Side-chain replacements in a nanobody directed at a Deinococcus CopG family regulator

The surface that the nanobody covers on its target, a CopG family transcriptional regulator from Deinococcus, is made of helices and a connecting loop, with aliphatic side chains lying among acidic ones. All structures and outcomes described here are computed predictions, not measurements.

Target sequence: MTQVKFGRHLHEKPPFEINDLTFSGLPLSLAEERRLATSGEGETEADLMNAVLDALAEVLNARAQGRHVDAGWLTENLAPADVEGILDYLRTGTAS

Starting nanobody: EVQLVESGGGLVQAGGSLRLSCVASGITLSKFPMAWYRQPPGNERDWVATINTFGTNYADSVKGRFTVSRDNAKNTLYLQMNSLEPEDTATYYCWDVLYNIWGQGTLVTVSS

Here is the predicted structure of the unmutated complex.
């Protein structure tokens, strides 16, 4: 009889690339989803954008198979649609 | 392509209510934080509220009077404004954090 198992590693997708950098396809954890959520309290729009990019960098760096990235690198190397695509991929849904 | 369109502003008497809408096209609102900002006449744009996956946050000046909600089926963000005061007079904007785009704004004028 097959035992029922849970754990986000059971849903890991193939690695993906951003330019020359490779990242594992481990799905987002609940902690990472919470980290990606931001508060706007006292924040300008620029501050809120930077907070989102910092959180994204942390998520990507947890999956990095090579060098780590930061908000500056992400700004230079990703379009908004790329961010959507990466997060869709990591949320265990189908990439579109 | 990607657009945010606010509506629902107008002239209202102090103590009144209005509901603002922000309809998105070309993006899905449920994916990332969205915010309402307002720009009072002759002043800087001020943060009003943020909605994200885990809930909503409000500026102290609007807590208990304003409520943000989202209708994912209609791809629409709402701002319910109750107990309006003259100081709430402003152009209200919705903002998508990821795309860094603003709507054109909708003017709310609160008369005494």
């Amino acid at each position: 009889m097959t035992q029922v198992k849970f754990g986000r590693h059971l849903h890991e997708k193939p690695p993906f690339e951003i330019n020359d950098l490779t990242f594992s396809g481990l799905p987002l954890s609940l902690a990472e989803e919470r980290r990606l959520a931001t508060s706007g309290e006292g924040e300008t729009e620029a501050d809120l954008m930077n907070a989102v990019l910092d959180a994204l960098a942390e998520v990507l760096n947890a999956r990095a198979q090579g060098r780590h990235v930061d908000a500056g690198w992400l700004t230079e190397n990703l379009a908004p649609a790329d961010v959507e695509g990466i997060l869709d991929y990591l949320r265990t849904g189908t990439a579109s | 392509e990607v657009q945010l369109v606010e509506s629902g502003g107008g002239l209202v008497q102090a103590g009144g209510s209005l509901r603002l809408s922000c309809v998105a096209s070309g993006i899905t609102l449920s994916k990332f934080p969205m915010a309402w900002y307002r720009q009072p006449p002759g002043n800087e744009r001020d943060w009003v509220a943020t909605i994200n996956t885990f809930g909503t946050n409000y500026a102290d000046s609007v807590k208990g009077r304003f409520t943000v909600s989202r209708d994912n089926a209609k791809n629409t963000l709402y701002l319910q404004m109750n107990s309006l005061e003259p100081e709430d007079t402003a152009t209200y904007y919705c903002w998508d954090v990821l795309y860094n785009i603003w709507g054109q704004g909708t003017l709310v004028t609160v008369s005494s």

Numbering is sequential along each chain, not by an antibody scheme, and residues belong to the binder unless marked as the target's. Each mutant derives from the parent, the best design at that point.

(1) The first mutant combines P33F in CDR1 with T50Y in CDR2. P33 only grazes target L36, while T50 hydrogen-bonds to the backbone of target G40. Incorporating both replacements is predicted to boost affinity greatly, and the mutant becomes the parent. F33 lies against target V52 and L87, and Y50 against target L48. Burial of these aliphatic groups probably helps, although the pairing leaves each ring's share unresolved.

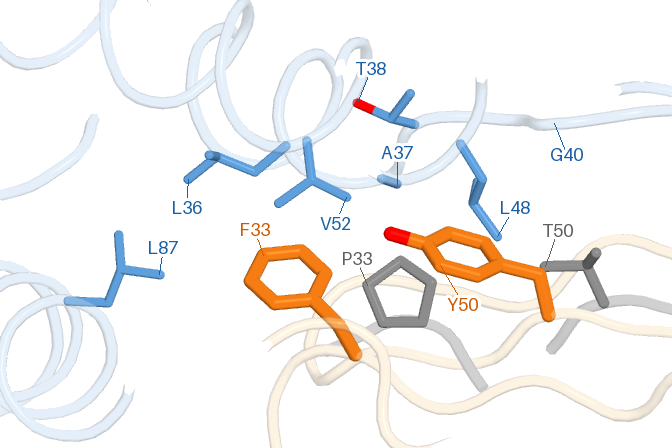
T50Y and P33F, with old side chains in gray and new ones in orange, near target L36, G40, L48, V52 and L87 in blue. In every panel, a dashed line is a polar contact in that particular model; only those that persist from model to model count as bonds in the text.

(2) S30T and N57F replace residues that hydrogen-bond to target E84 and E41, respectively. As a variant of the parent, this is predicted to be about as effective a binder, and it is not retained. T30 rests against target E84, and F57 against target A37, T38 and E41, so new packing may offset the lost bonds.

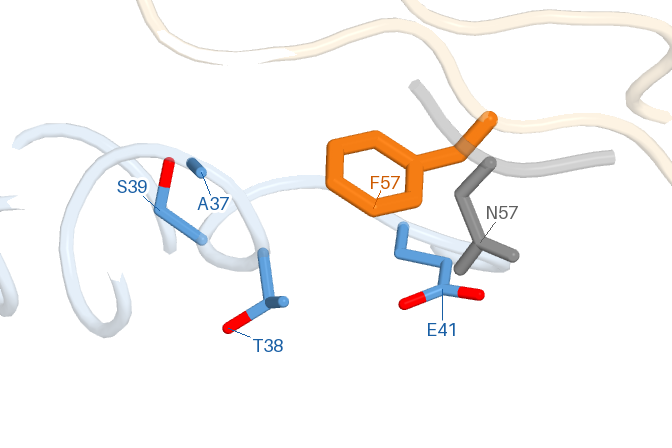
N57F beside target A37, T38, S39 and E41.

(3) F32Y, F33Y and Y50N alter three aromatic residues. F32 contacts target E84, L87 and D88, F33 target V52 and L87, and Y50 target L48. Assessed computationally, the mutant binds about as strongly as the parent, which stays. Y32 hydrogen-bonds to target D88 and R91, while Y33 and N50 bond to the backbone of target L36 and T38, respectively. These polar contacts may compensate for removing the ring at position 50.

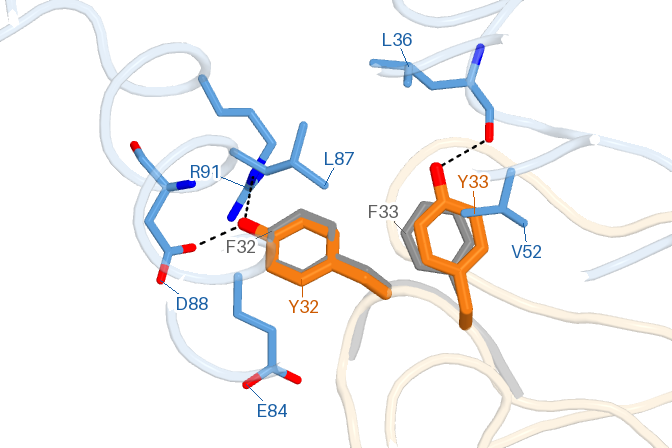
F32Y and F33Y with target L36, V52, E84, L87, D88 and R91.

(4) N57K changes the partner of target E41, and L98G removes a CDR3 side chain resting on target P80 and V83. The predicted outcome, relative to the parent, is a large loss, and both are discarded. No reliable pose emerges. Lost hydrophobic contact and a more flexible CDR3 are plausible causes, but the lysine may also contribute.

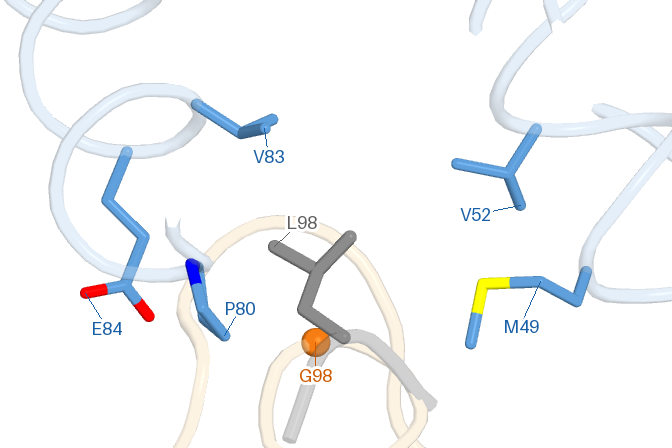
L98G, laid onto the parent's pose, near target P80, V83 and E84.

(5) S30G removes the CDR1 hydroxyl that bonds to target E84. With this replacement on the binder, predicted binding is down, and the parent stands. G30 hardly reaches that glutamate, although the K31 backbone now bonds to it. F32, N52 and F54 each lose a contact, suggesting that the effect spreads into CDR2.

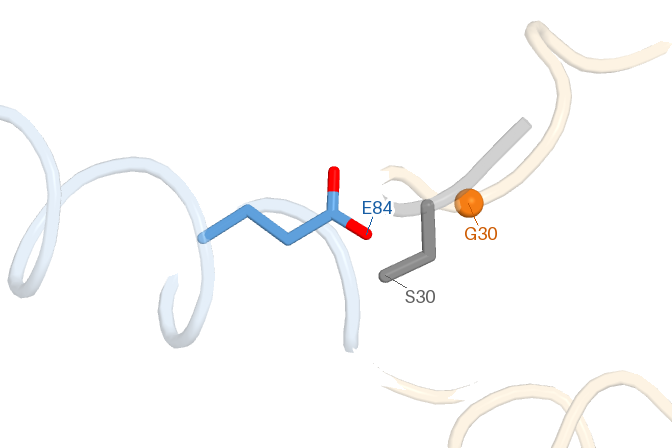
S30G next to target E84.

(6) F33Y modifies the ring on target V52 and L87, while F54K replaces a CDR2 ring lying among target L28, E33, L36, A37 and R91. This form of the binder is expected to grip far less tightly and is set aside. Y33 again bonds to the backbone of target L36, but K54 retains only target A37. Since Y33 is tolerated in mutant 3, albeit with different partners, lost F54 packing is the likelier cause.

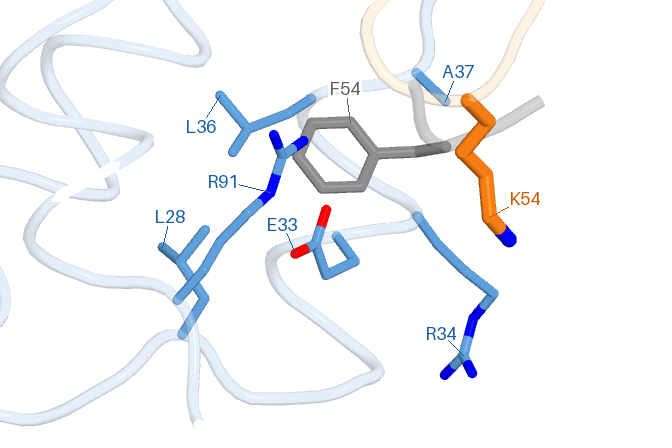
F54K among target L28, E33, L36, A37 and R91.

(7) S30K replaces the serine bonded to target E84, and L98I reshapes the side chain on target P80 and V83. Incorporating them is predicted to reduce affinity sharply, so neither is kept. The complex cannot be modelled with confidence, leaving open whether the long lysine or the β-branched isoleucine is responsible.

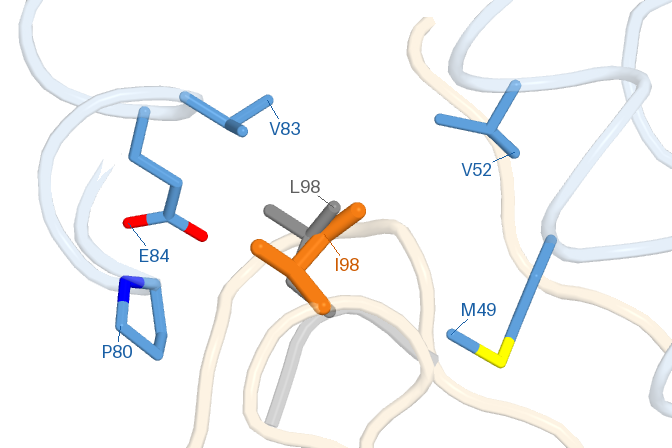
L98I with target M49, V52, P80, V83 and E84.

(8) F33G removes the ring that contacts target V52 and L87. This variant is predicted to be a stronger binder than the parent and succeeds it. G33 makes no persistent contact, but hydrogen bonds appear from the K31 backbone to target E84, from framework Y37 to the backbone of target G42, and from T53 to target R91. The freed space may let neighbouring residues settle differently, and the ring is evidently dispensable in this background.

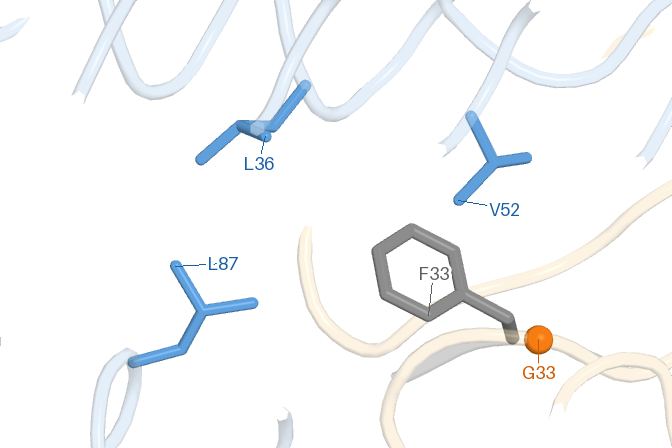
F33G facing target L36, V52 and L87.

(9) F32N shortens the residue lying on target E84, L87 and D88, and Y99H changes the CDR3 ring on target P80. In the computed assessment, the mutant binds about as strongly as the parent and is not adopted. N32 keeps only target L87, H99 still meets target P80, and K31 loses its salt bridge to target D88. The lost contacts seem to matter little here.

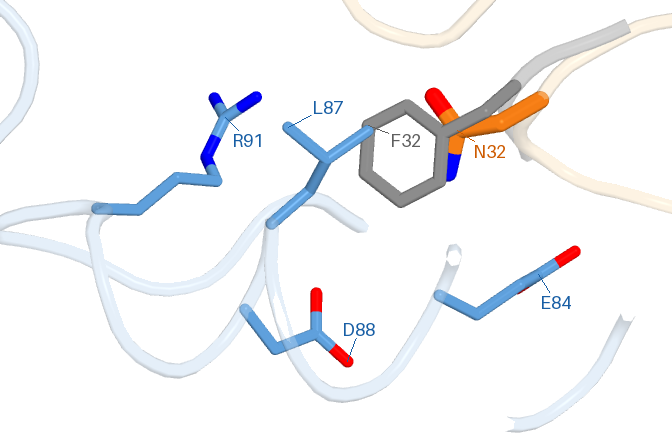
F32N alongside target E84, L87, D88 and R91.

(10) G55S alters a CDR2 glycine that just brushes target A37, and L98M replaces the leucine on target P80 and V83. Against the parent, the predicted outcome is a heavy loss, and the pair is dropped. Without a dependable pose, the cause is uncertain: the loop may need glycine's backbone freedom, or the target may favor leucine's shape.

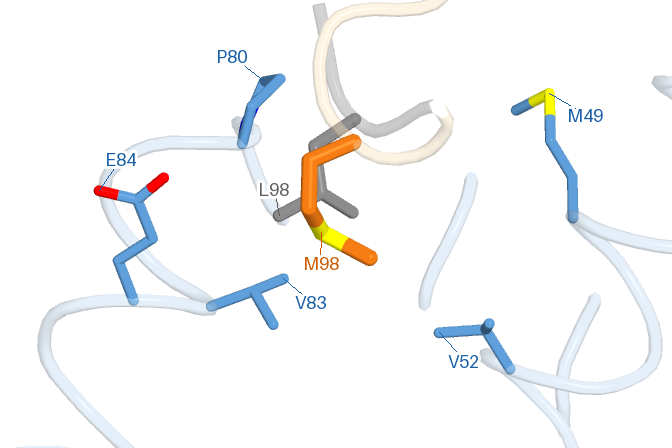
L98M near target M49, V52, P80, V83 and E84.

(11) A35V enlarges a CDR1 residue in marginal contact with target L48, while Y50H shrinks the ring now spanning target G40, L48 and V52. With both on the binder, modelled binding is far down, and the parent is unchanged. V35 gains nothing, and H50 reaches only target G40. Uncovering the two aliphatic residues probably contributes, as may hydrogen bonds lost by S30, K31 and Y37.

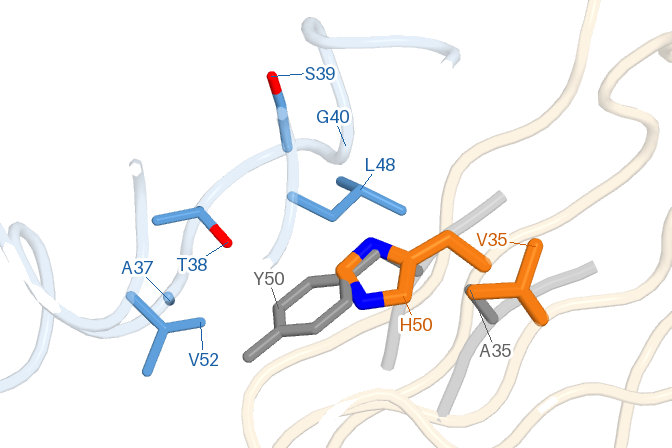
Y50H and A35V with target S39, G40, L48 and V52.

(12) Y99H, now alone, replaces the tyrosine resting on target P80. The Y99H form is predicted to grip about as tightly as the parent, which remains in place. Histidine preserves the contact, suggesting that either flat ring suits the proline.

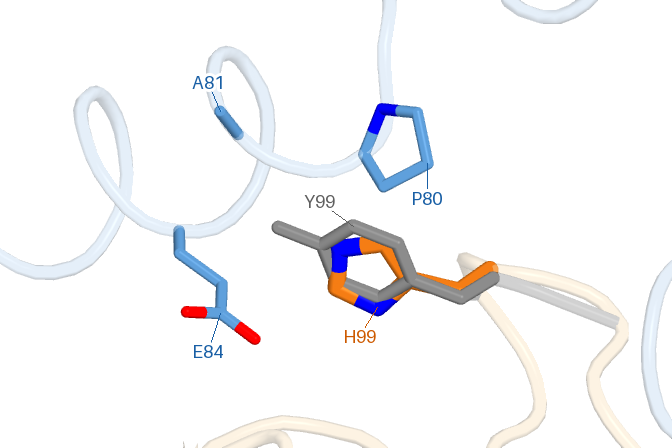
Y99H beside target P80, A81 and E84.

(13) Y50T restores the original threonine in place of the ring on target G40, L48 and V52. Incorporating it is expected to reduce affinity greatly, so tyrosine stays. T50 holds no stable contact with the target. This single replacement isolates the value of Y50, which probably lies in reaching from the target's loop to its hydrophobic helix face.

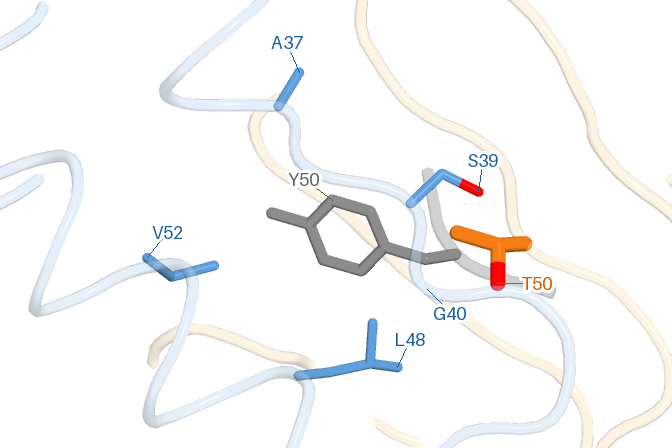
Y50T opposite target S39, G40, L48 and V52.

(14) T28S, F32N and G33F all fall in CDR1, and of the old residues only F32 makes steady contact, with target E84, L87 and D88. The variant is predicted to be a stronger binder and becomes the parent. F33 covers target V52, V83 and L87, N32 scarcely meets target E84, and S28 remains uninvolved. Y50 gains a hydrogen bond to target S39, while S30 and K31 lose theirs to target E84. Taken with mutant 8, this suggests that F33 fits better beside a smaller residue at position 32.

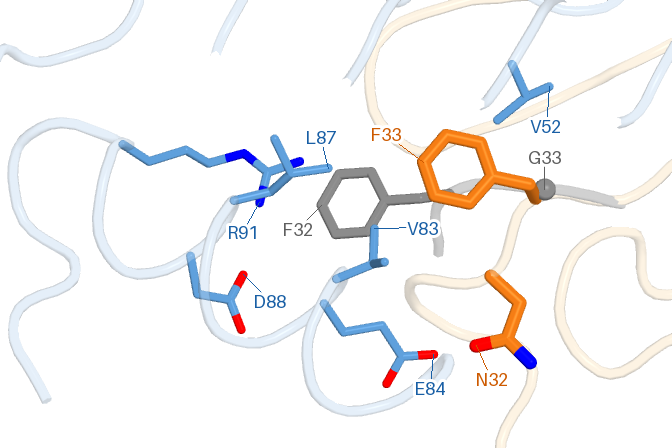
F32N and G33F with target V52, V83, E84, L87 and D88.

(15) F33L, T56V and Y99T affect all three CDRs. F33 sits on target V52, V83 and L87, T56 skims target A37 and T38, and Y99 contacts target P80. By computation, the mutant binds far less strongly than the parent and is rejected. Its placement is too uncertain to read contacts from, though losing two aromatic surfaces at once is a plausible cause.

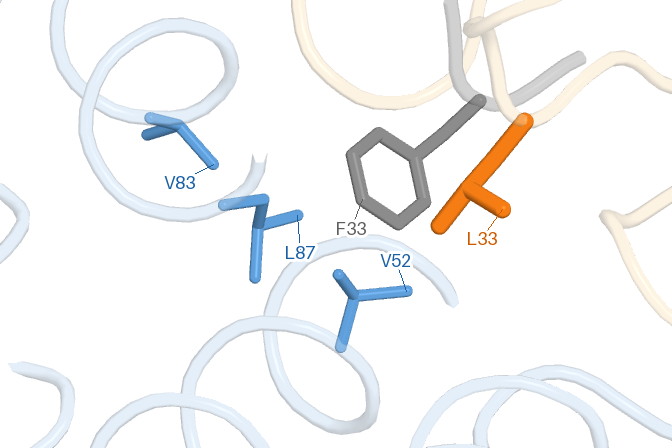
F33L near target V52, V83 and L87.

(16) N32H replaces a residue only lightly touching target E84, and T53R replaces the CDR2 partner of target R91. The predicted outcome, compared with the parent, is a gain, and both are kept. H32 hydrogen-bonds to target E84, as does Y99, while R53 bonds to that glutamate's backbone and forms a salt bridge with target D88. Better complementarity to this acidic helix is the likely reason, although neither replacement is tested alone.

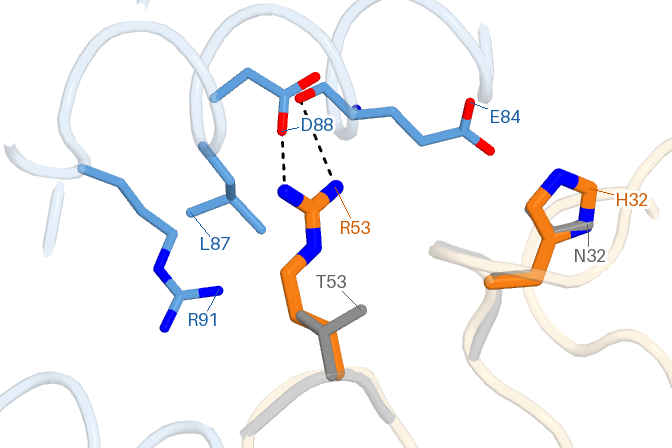
T53R and N32H with target E84, L87, D88 and R91.

Mutant 16 is the best design overall. It carries T28S, F32H, P33F, T50Y and T53R, has a confidently modelled interface, and is predicted to bind far better than the starting nanobody.

Final sequence: EVQLVESGGGLVQAGGSLRLSCVASGISLSKHFMAWYRQPPGNERDWVAYINRFGTNYADSVKGRFTVSRDNAKNTLYLQMNSLEPEDTATYYCWDVLYNIWGQGTLVTVSS

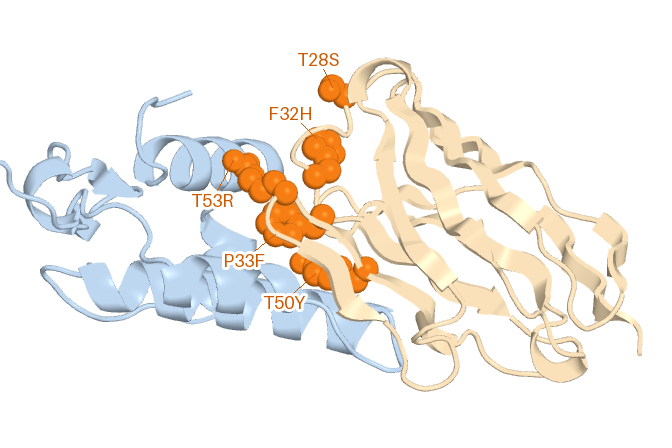
The final complex, with the target in pale blue, the binder in pale orange and side chains that differ from the start as orange spheres.

The predictions favor a binder that covers the target's aliphatic patches and offers hydrogen-bond donors to the nearby acids. The clearest preference is for tyrosine at position 50, over target L48 and V52; a smaller residue there is tolerated only in the mutant that combines asparagine with Y32 and Y33. Phenylalanine at position 33 suits target V52, V83 and L87 when position 32 holds asparagine or histidine. Histidine at 32 and arginine at 53, taken together, suit target E84 and D88, and position 99 accepts either tyrosine or histidine against target P80.

The predictions also favor keeping F54 against target L36 and A37, and L98 against target P80 and V83. Every mutant that changes either fares much worse, even with isoleucine or methionine at 98, although each carries a second replacement. Glycine at position 30, uncompensated shortening of Y50, and joint removal of the rings at 33 and 99 are likewise best avoided.